An exposed protein surface that mixes greasy and charged side chains poses a chemical problem: a binder must cover the hydrocarbon without stranding polar groups away from water. Here that surface belongs to YciH, a stress response translation initiation inhibitor from a Thermoproteota archaeon, and the binder is a nanobody.

Target sequence: MGGEFLNSGSEEDIFSIGEILESLDKEQRKIKIRSEKRKFGKDVTVIEGISEESAPEITKHLKSKLACGGTYKNGRIELQGAHKLAVKQILQSLGYPEENIILVD

Starting nanobody: EVQLVESGGGLVRAGGSLRLSCAASLRTSDVDLIFMGWFRQDPGKEREFVAAINTILGRTSYPDSVKGRFTISKDNARNAVYLQMNNLKPEDTAVYYCAVADGPNGVGIRFDYWGQGTQVTVSS

Structure prediction before any mutation:
């Protein structure tokens, strides 16, 4: 009984993840990701456009996934190191559409 | 691989409340437990979406049938989600299933991991 029903994958049994994602994200913010050099030539990845409501948990998630230091301050998430492409990929996994994520030189 | 275990179901009178729990355990999987949800099904009927949460962003979604009565929440430290069900009605009677999707960027555009379900029965 249980396994076949739960794993059938029929259209009647499953909501598409895309429809769920659209209902979970009501704002279409543009996210900008840039690289910066700081004192002593250290690389920093800066992310702008994340809502203040979401930023603390996203910062924690990014630090964990990238095993790096970071903080959220003054409307920006700052991560130690050069992580521009990796951050884009992680934000996409959280449900941000690719067209809303802009890599800035 | 994700294993999901639901608990908290039972018999309750109309107007009552129940809180369902879904504990997720990761064995050797890379699943991030980002998109989790609750679904329900009566015998002989189609499966119905009940609630979903993005566990990182904290965003939630509900159909009109439960909006205002049910609340999904998360405990990321325990890899768990909960469904608080208030003002229960006989039509809420069903088996409730917890589910996890394997992220939006992979081939998994569906909730791919499911629990065994927990029975909720609401008597008039």
């Amino acid at each position: 009984m249980g396994g076949e029903f739960l794993n059938s994958g029929s259209e009647e049994d499953i909501f598409s993840i895309g429809e769920i994602l659209e209902s979970l994200d009501k704002e279409q913010r543009k996210i900008k990701i840039r690289s910066e050099k700081r004192k002593f030539g250290k690389d920093v990845t800066v992310i702008e456009g994340i809502s203040e409501e979401s930023a603390p948990e996203i910062t924690k998630h990014l630090k964990s996934k990238l095993a790096c230091g970071g903080t959220y301050k003054n409307g920006r998430i700052e991560l130690q190191g050069a992580h521009k492409l990796a951050v884009k990929q992680i934000l996409q996994s959280l449900g941000y559409p690719e067209e809303n994520i802009i890599l800035v030189d | 691989e994700v294993q999901l275990v639901e608990s908290g179901g039972g018999l309750v009178r109309a107007g009552g409340s129940l809180r369902l729990s879904c504990a997720a355990s990761l064995r050797t999987s890379d699943v991030d437990l980002i998109f989790m949800g609750w679904f329900r099904q009566d015998p002989g009927k189609e499966r119905e979406f009940v609630a979903a949460i993005n566990t990182i962003l904290g965003r939630t979604s509900y159909p009109d049938s439960v909006k205002g009565r049910f609340t999904i929440s998360k405990d990321n430290a325990r890899n768990a989600v909960y469904l608080q069900m208030n003002n229960l009605k006989p039509e809420d009677t069903a088996v409730y299933y917890c589910a996890v999707a394997d992220g939006p960027n992979g081939v998994g555009i569906r909730f791919d991991y499911w629990g065994q379900g927990t029975q909720v029965t609401v008597s008039s």

Every structure and outcome here is a prediction from computer models of the pair, not a measurement. Numbering runs sequentially along each chain, without an antibody scheme. Each trial mutates the working design, the best nanobody so far, and is compared with it.

## Trial 1: Position 34

Problem: In CDR1, the binder's I34 rests against target L94. What does I34Q do?

Solution: The variant is predicted to bind far worse, with no reliable placement on the target. A polar amide probably makes a poor cover for leucine. I34 stays.

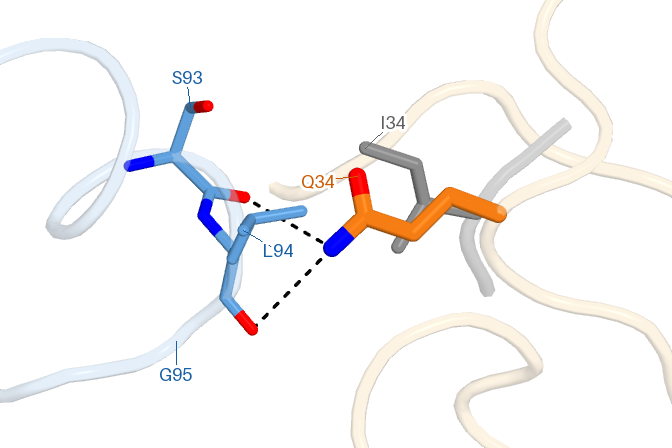
I34Q near target S93, L94 and G95, with the old side chain gray, the new one orange and target residues blue. In every panel, a dashed line is a polar contact in that particular model; the discussion ignores those that don't recur across predictions.

## Trial 2: Positions 35 and 103

Problem: The binder's F35 (CDR1) touches target I17 and L21, while its G103 (CDR3) has no lasting contact. How do F35I and G103W fare?

Solution: Predicted binding is far worse, and no convincing complex forms. Losing the aromatic ring or crowding the loop with tryptophan could be responsible. Both are dropped.

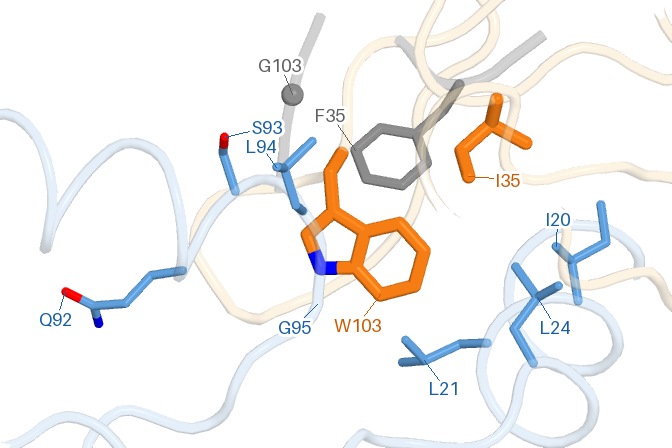
F35I and G103W with target I20, L21, L24 and Q92 to G95.

## Trial 3: Positions 54, 61 and 110

Problem: In CDR2, the binder's N54 hydrogen-bonds to the backbone of target L94, and its S61 touches target L24. In CDR3, R110 leans on target I14. What follows from N54E, S61T and R110Y?

Solution: This trio is predicted to bind far worse, leaving the docking uncertain. Glutamate cannot donate a hydrogen bond as asparagine can, which is one possible cause among the three changes. None is kept.

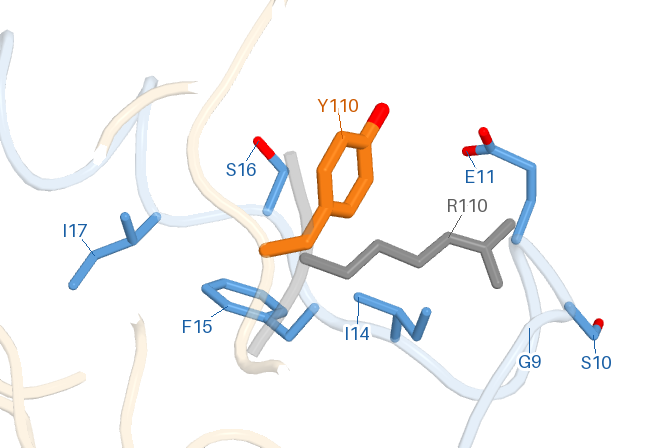
R110Y near target E11, I14, F15, S16 and I17.

## Trial 4: Position 110

Problem: The binder's R110 lies against target I14. What happens with R110K?

Solution: Predicted binding is about the same. K110 only grazes target I17, and target L21 trades contact with the binder's F35 for I109. Either long, positive side chain seems acceptable. R110 stays.

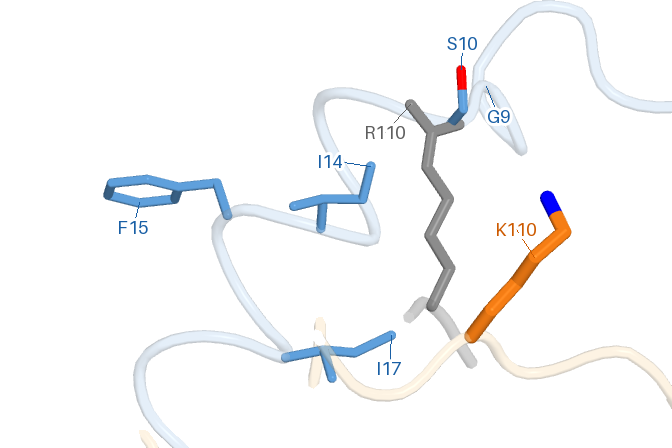
R110K near target I14, F15 and I17.

## Trial 5: Positions 34 and 109

Problem: The binder's I34 touches target L94, and its I109 (CDR3) touches target I17. What do I34Y and I109V do?

Solution: The pair is predicted to bind better and enters the working design. Y34 lies against target H61, S93 and L94 and hydrogen-bonds to H61. V109 meets target I17 and L21, both of which the binder's F35 loses. Tyrosine plausibly supplies the hydrophobic cover that glutamine lacked while adding a polar link, although neither mutation is tested alone.

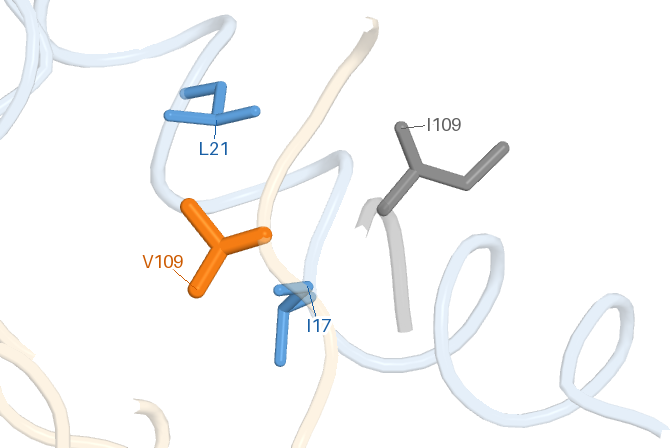
I109V with target I17 and L21.

## Trial 6: Position 107

Problem: In CDR3, the binder's V107 has no consistent partner on the target. How does V107H fare?

Solution: Binding is predicted to be better, so H107 is carried forward. It only brushes target S16 and L21, while the binder's F35 regains target I17. These light contacts do not readily explain the gain.

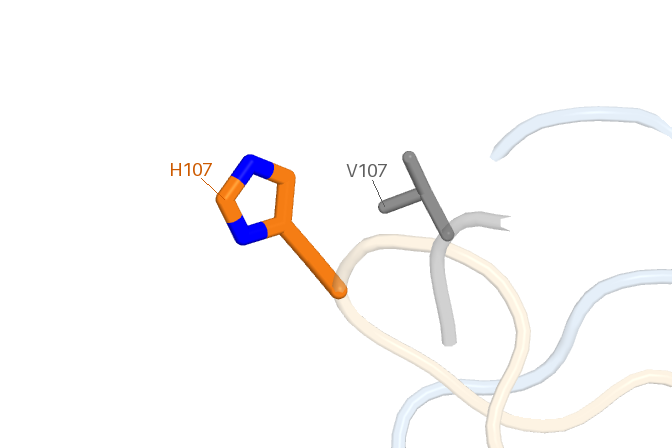
V107H, with the old binder laid onto the new pose and no target residue close enough to draw.

## Trial 7: Position 52

Problem: The binder's A52 (CDR2) sits against target I17. What does A52S do?

Solution: The variant is predicted to bind worse. S52 just reaches target I20, and the nanobody moves. Its F49 and F111 gain target I20, but its F35 loses target I17, its I56 loses target E57, and its K67 loses a salt bridge to target E19. The hydroxyl may lack a partner in this arrangement. A52 stays.

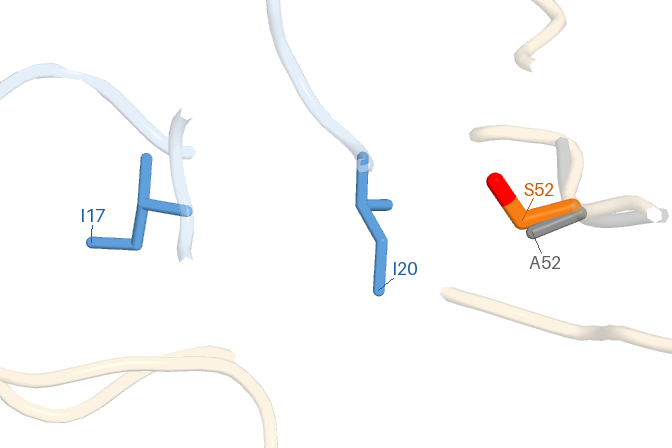
A52S with target I17 and I20.

## Trial 8: Positions 31 and 105

Problem: The binder's V31 (CDR1) makes no regular contact, and its N105 (CDR3) skims target I14. What comes of V31I and N105E?

Solution: The prediction is essentially unchanged. I31 remains uninvolved, E105 settles against target I14, and the binder's F35 picks up target L21. Both positions seem peripheral, and neither mutation is adopted.

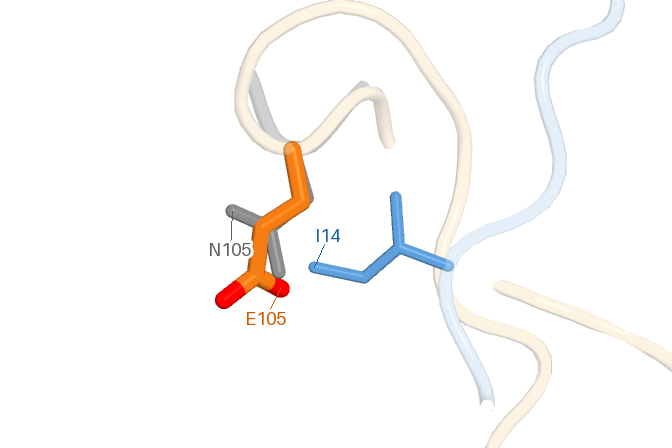
N105E beside target I14.

## Trial 9: Position 109

Problem: The binder's V109 touches target I17 and forms a hydrogen bond, backbone to backbone, with target F15. What does V109G do?

Solution: Far worse binding is predicted, without a dependable docking. Isoleucine and valine both offer a branched hydrocarbon here. Glycine probably uncovers target I17 and loosens the backbone that pairs with the target's strand. V109 stays.

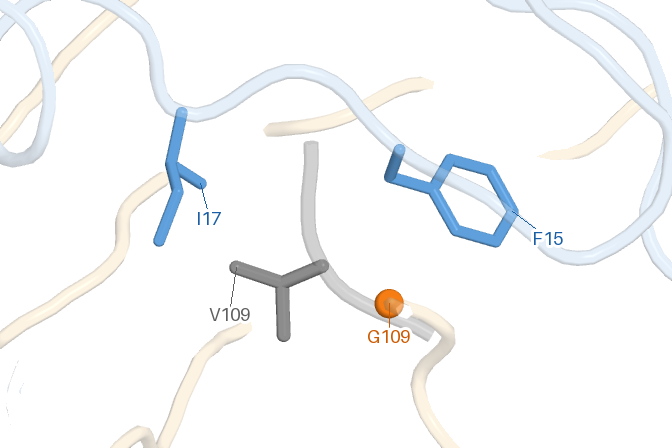
V109G near target F15 and I17, with the variant laid onto the earlier design's pose.

## Trial 10: Positions 35, 52 and 61

Problem: The binder's F35 and A52 both touch target I17, and its S61 (CDR2) touches target I20. How do F35A, A52V and S61K fare?

Solution: The combination is predicted to bind far worse, and the model finds no trustworthy fit. Removing the ring may leave a cavity, while lysine may force charge against hydrocarbon. All are discarded.

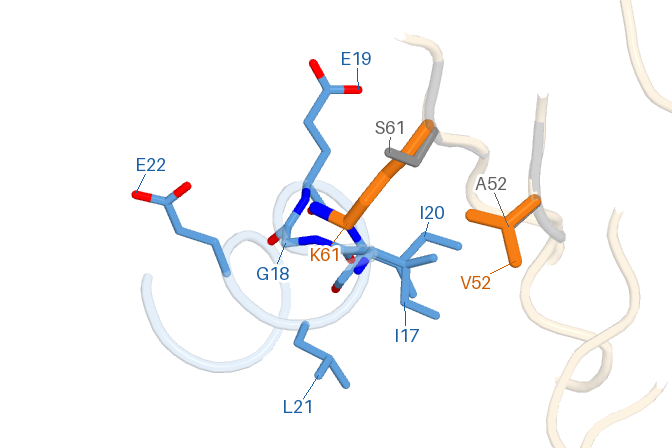
S61K and A52V near target I17 to E22, with the variant laid onto the earlier design's pose.

## Trial 11: Positions 52 and 53

Problem: In CDR2, the binder's A52 contacts target I17, and its I53 lightly meets target I20. What do A52W and I53Y do?

Solution: Predicted binding is far worse, with no settled complex. The two large rings may not fit against this target helix. Neither is kept.

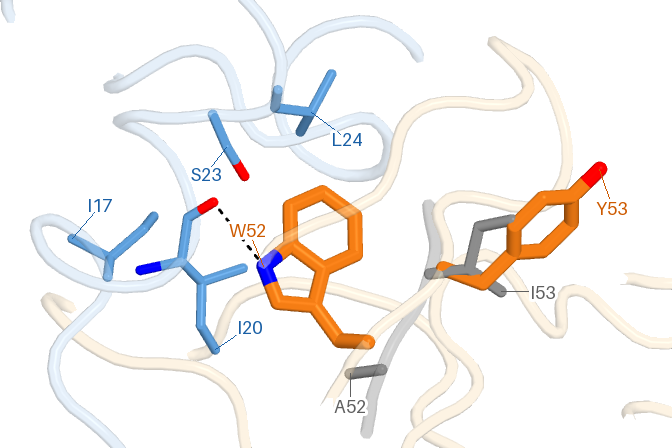
A52W and I53Y with target I17, I20, S23 and L24.

## Trial 12: Positions 52, 103 and 105

Problem: The binder's A52 touches target I17, while its G103 and N105 graze target S93 and I14, respectively. What follows from A52V, G103L and N105D?

Solution: The variant is predicted to bind about as well, so the working design stands. V52 covers target I17 and I20, L103 still grazes target S93, and D105 makes no lasting contact. As the nanobody repositions, its L57 gains target S54, its R110 loses target I14, and its K67 loses the bridge to target E19. Valine's fit here suggests that F35A or S61K caused the drop in trial 10.

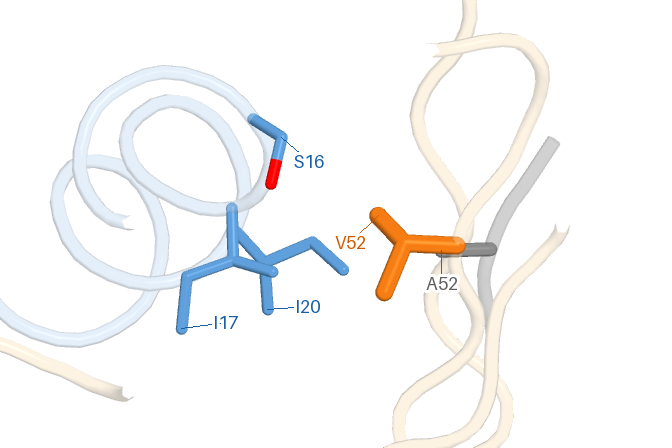
A52V with target S16, I17 and I20.

## Trial 13: Positions 52, 104 and 105

Problem: The binder's A52 touches target I17. In CDR3, its P104 rests on target S93 and G95, and its N105 skims target I14. How do A52S, P104A and N105E fare?

Solution: Together they are predicted to bind better, and all enter the working design. S52 nestles against target I20 and hydrogen-bonds to its backbone, A104 pairs its backbone with that of target S93, and E105 has no stable contact. The nanobody resettles: its F35 swaps target I17 for L21, its F49 gains target E19 and I20, and its K67 releases target E19.

Unlike proline, alanine has a backbone NH to donate, which may favor an arrangement that also satisfies serine's hydroxyl. That would explain why A52S fared differently alone, but P104A is not isolated.

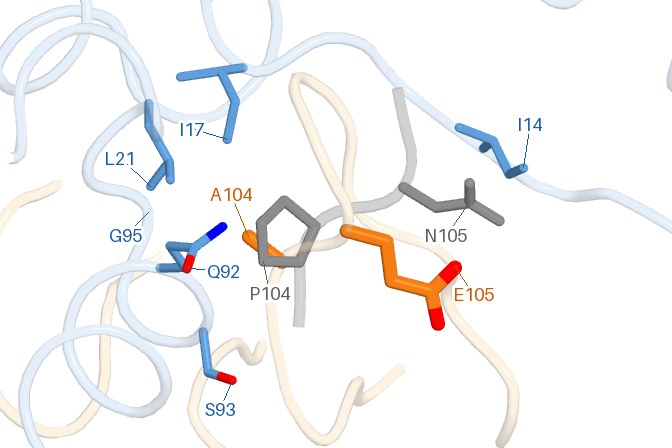
P104A and N105E with target I14, I17, L21, Q92, S93 and G95.

## Trial 14: Positions 56 and 103

Problem: The binder's I56 (CDR2) lies against target H61 and L94, and its G103 brushes target S93. What do I56Q and G103N do?

Solution: The pair is predicted to bind far worse and has no credible placement. As at position 34, glutamine may cover target L94 poorly, though G103N could contribute. Both are dropped.

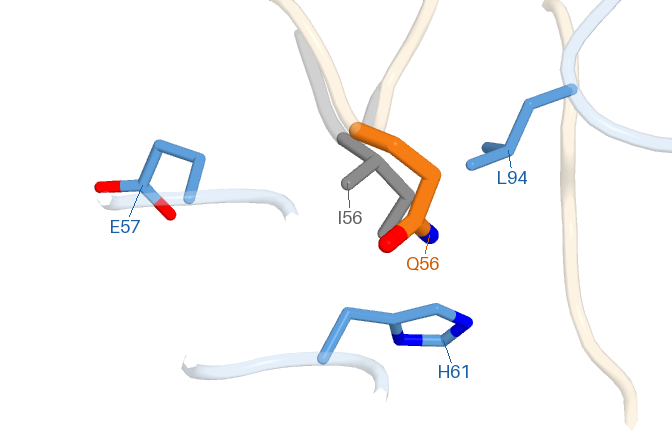
I56Q near target E57, H61 and L94, with the variant laid onto the earlier design's pose.

## Trial 15: Positions 35 and 56

Problem: The binder's F35 contacts target L21 and L94, and its I56 contacts target H61 and L94. What comes of F35W and I56F?

Solution: The prediction is for far worse binding, with the docking unresolved. Both replacements are hydrophobic but larger, so crowding around target L94 is a plausible cause. Neither is adopted.

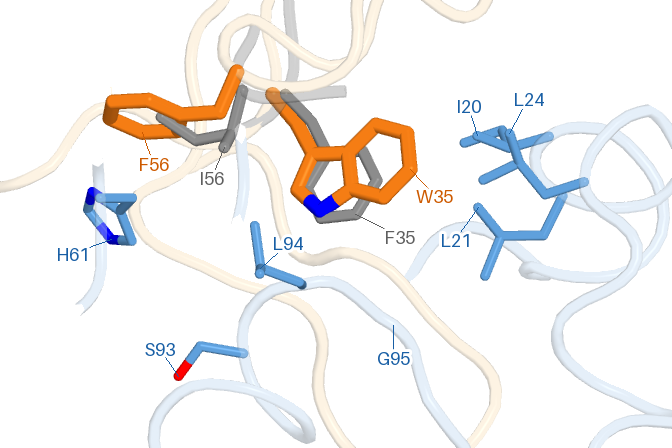
F35W and I56F with target I20, L21, L24, H61 and S93 to G95.

## Trial 16: Position 104

Problem: The backbone of the binder's A104 hydrogen-bonds to that of target S93. What does A104N do?

Solution: This variant is predicted to bind far worse. N104 keeps that bond and adds one to the backbone of target Q92, but the binder's H107 loses its hydrogen bond to target E99. The amide may displace the loop, though the contacts hardly explain so large a drop. A104 stays.

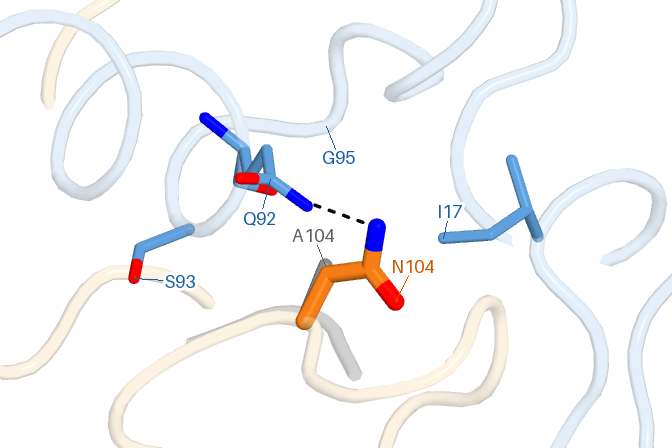
A104N with target I17, Q92, S93 and G95.

## What this target wants

The best design comes from trial 13 and carries I34Y, A52S, P104A, N105E, V107H and I109V. It is predicted to bind far better than the start, with moderate confidence in the modelled interface.

Final nanobody: EVQLVESGGGLVRAGGSLRLSCAASLRTSDVDLYFMGWFRQDPGKEREFVASINTILGRTSYPDSVKGRFTISKDNARNAVYLQMNNLKPEDTAVYYCAVADGAEGHGVRFDYWGQGTQVTVSS

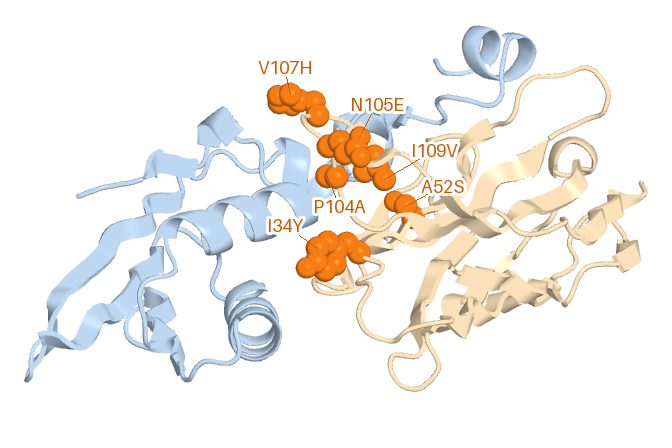
The final complex, with the target pale blue, the binder pale orange and side chains that differ from the start as orange spheres.

The predictions favor closely fitted hydrophobic cover for target L94 and its surroundings, supplied by the binder's Y34, F35 and I56, with tyrosine also bonding to target H61. In CDR2, they favor small side chains at 52 and 61, where serines bond to the backbone of target I20. Serine at 52 is favored only alongside the CDR3 changes. The binder's N54 bonds to the backbone of target L94.

In CDR3, the binder's A104, H107, V109 and F111 pair their backbones with target S93, I17, F15 and D13, respectively. The favored side chains are alanine at 104, histidine at 107, which reaches target P97 and E99, and a branched hydrocarbon at 109. The binder's D32, R59 and K67, never varied here, form salt bridges with target K65, E27 and E22. Binder positions 31 and 105 appear more forgiving, and 110 accepts lysine.

The predictions argue against glutamine at 34, asparagine at 104 and glycine at 109. Less certainly, because these changes came in groups, they discourage replacing F35 or I56 and putting large rings at 52 and 53.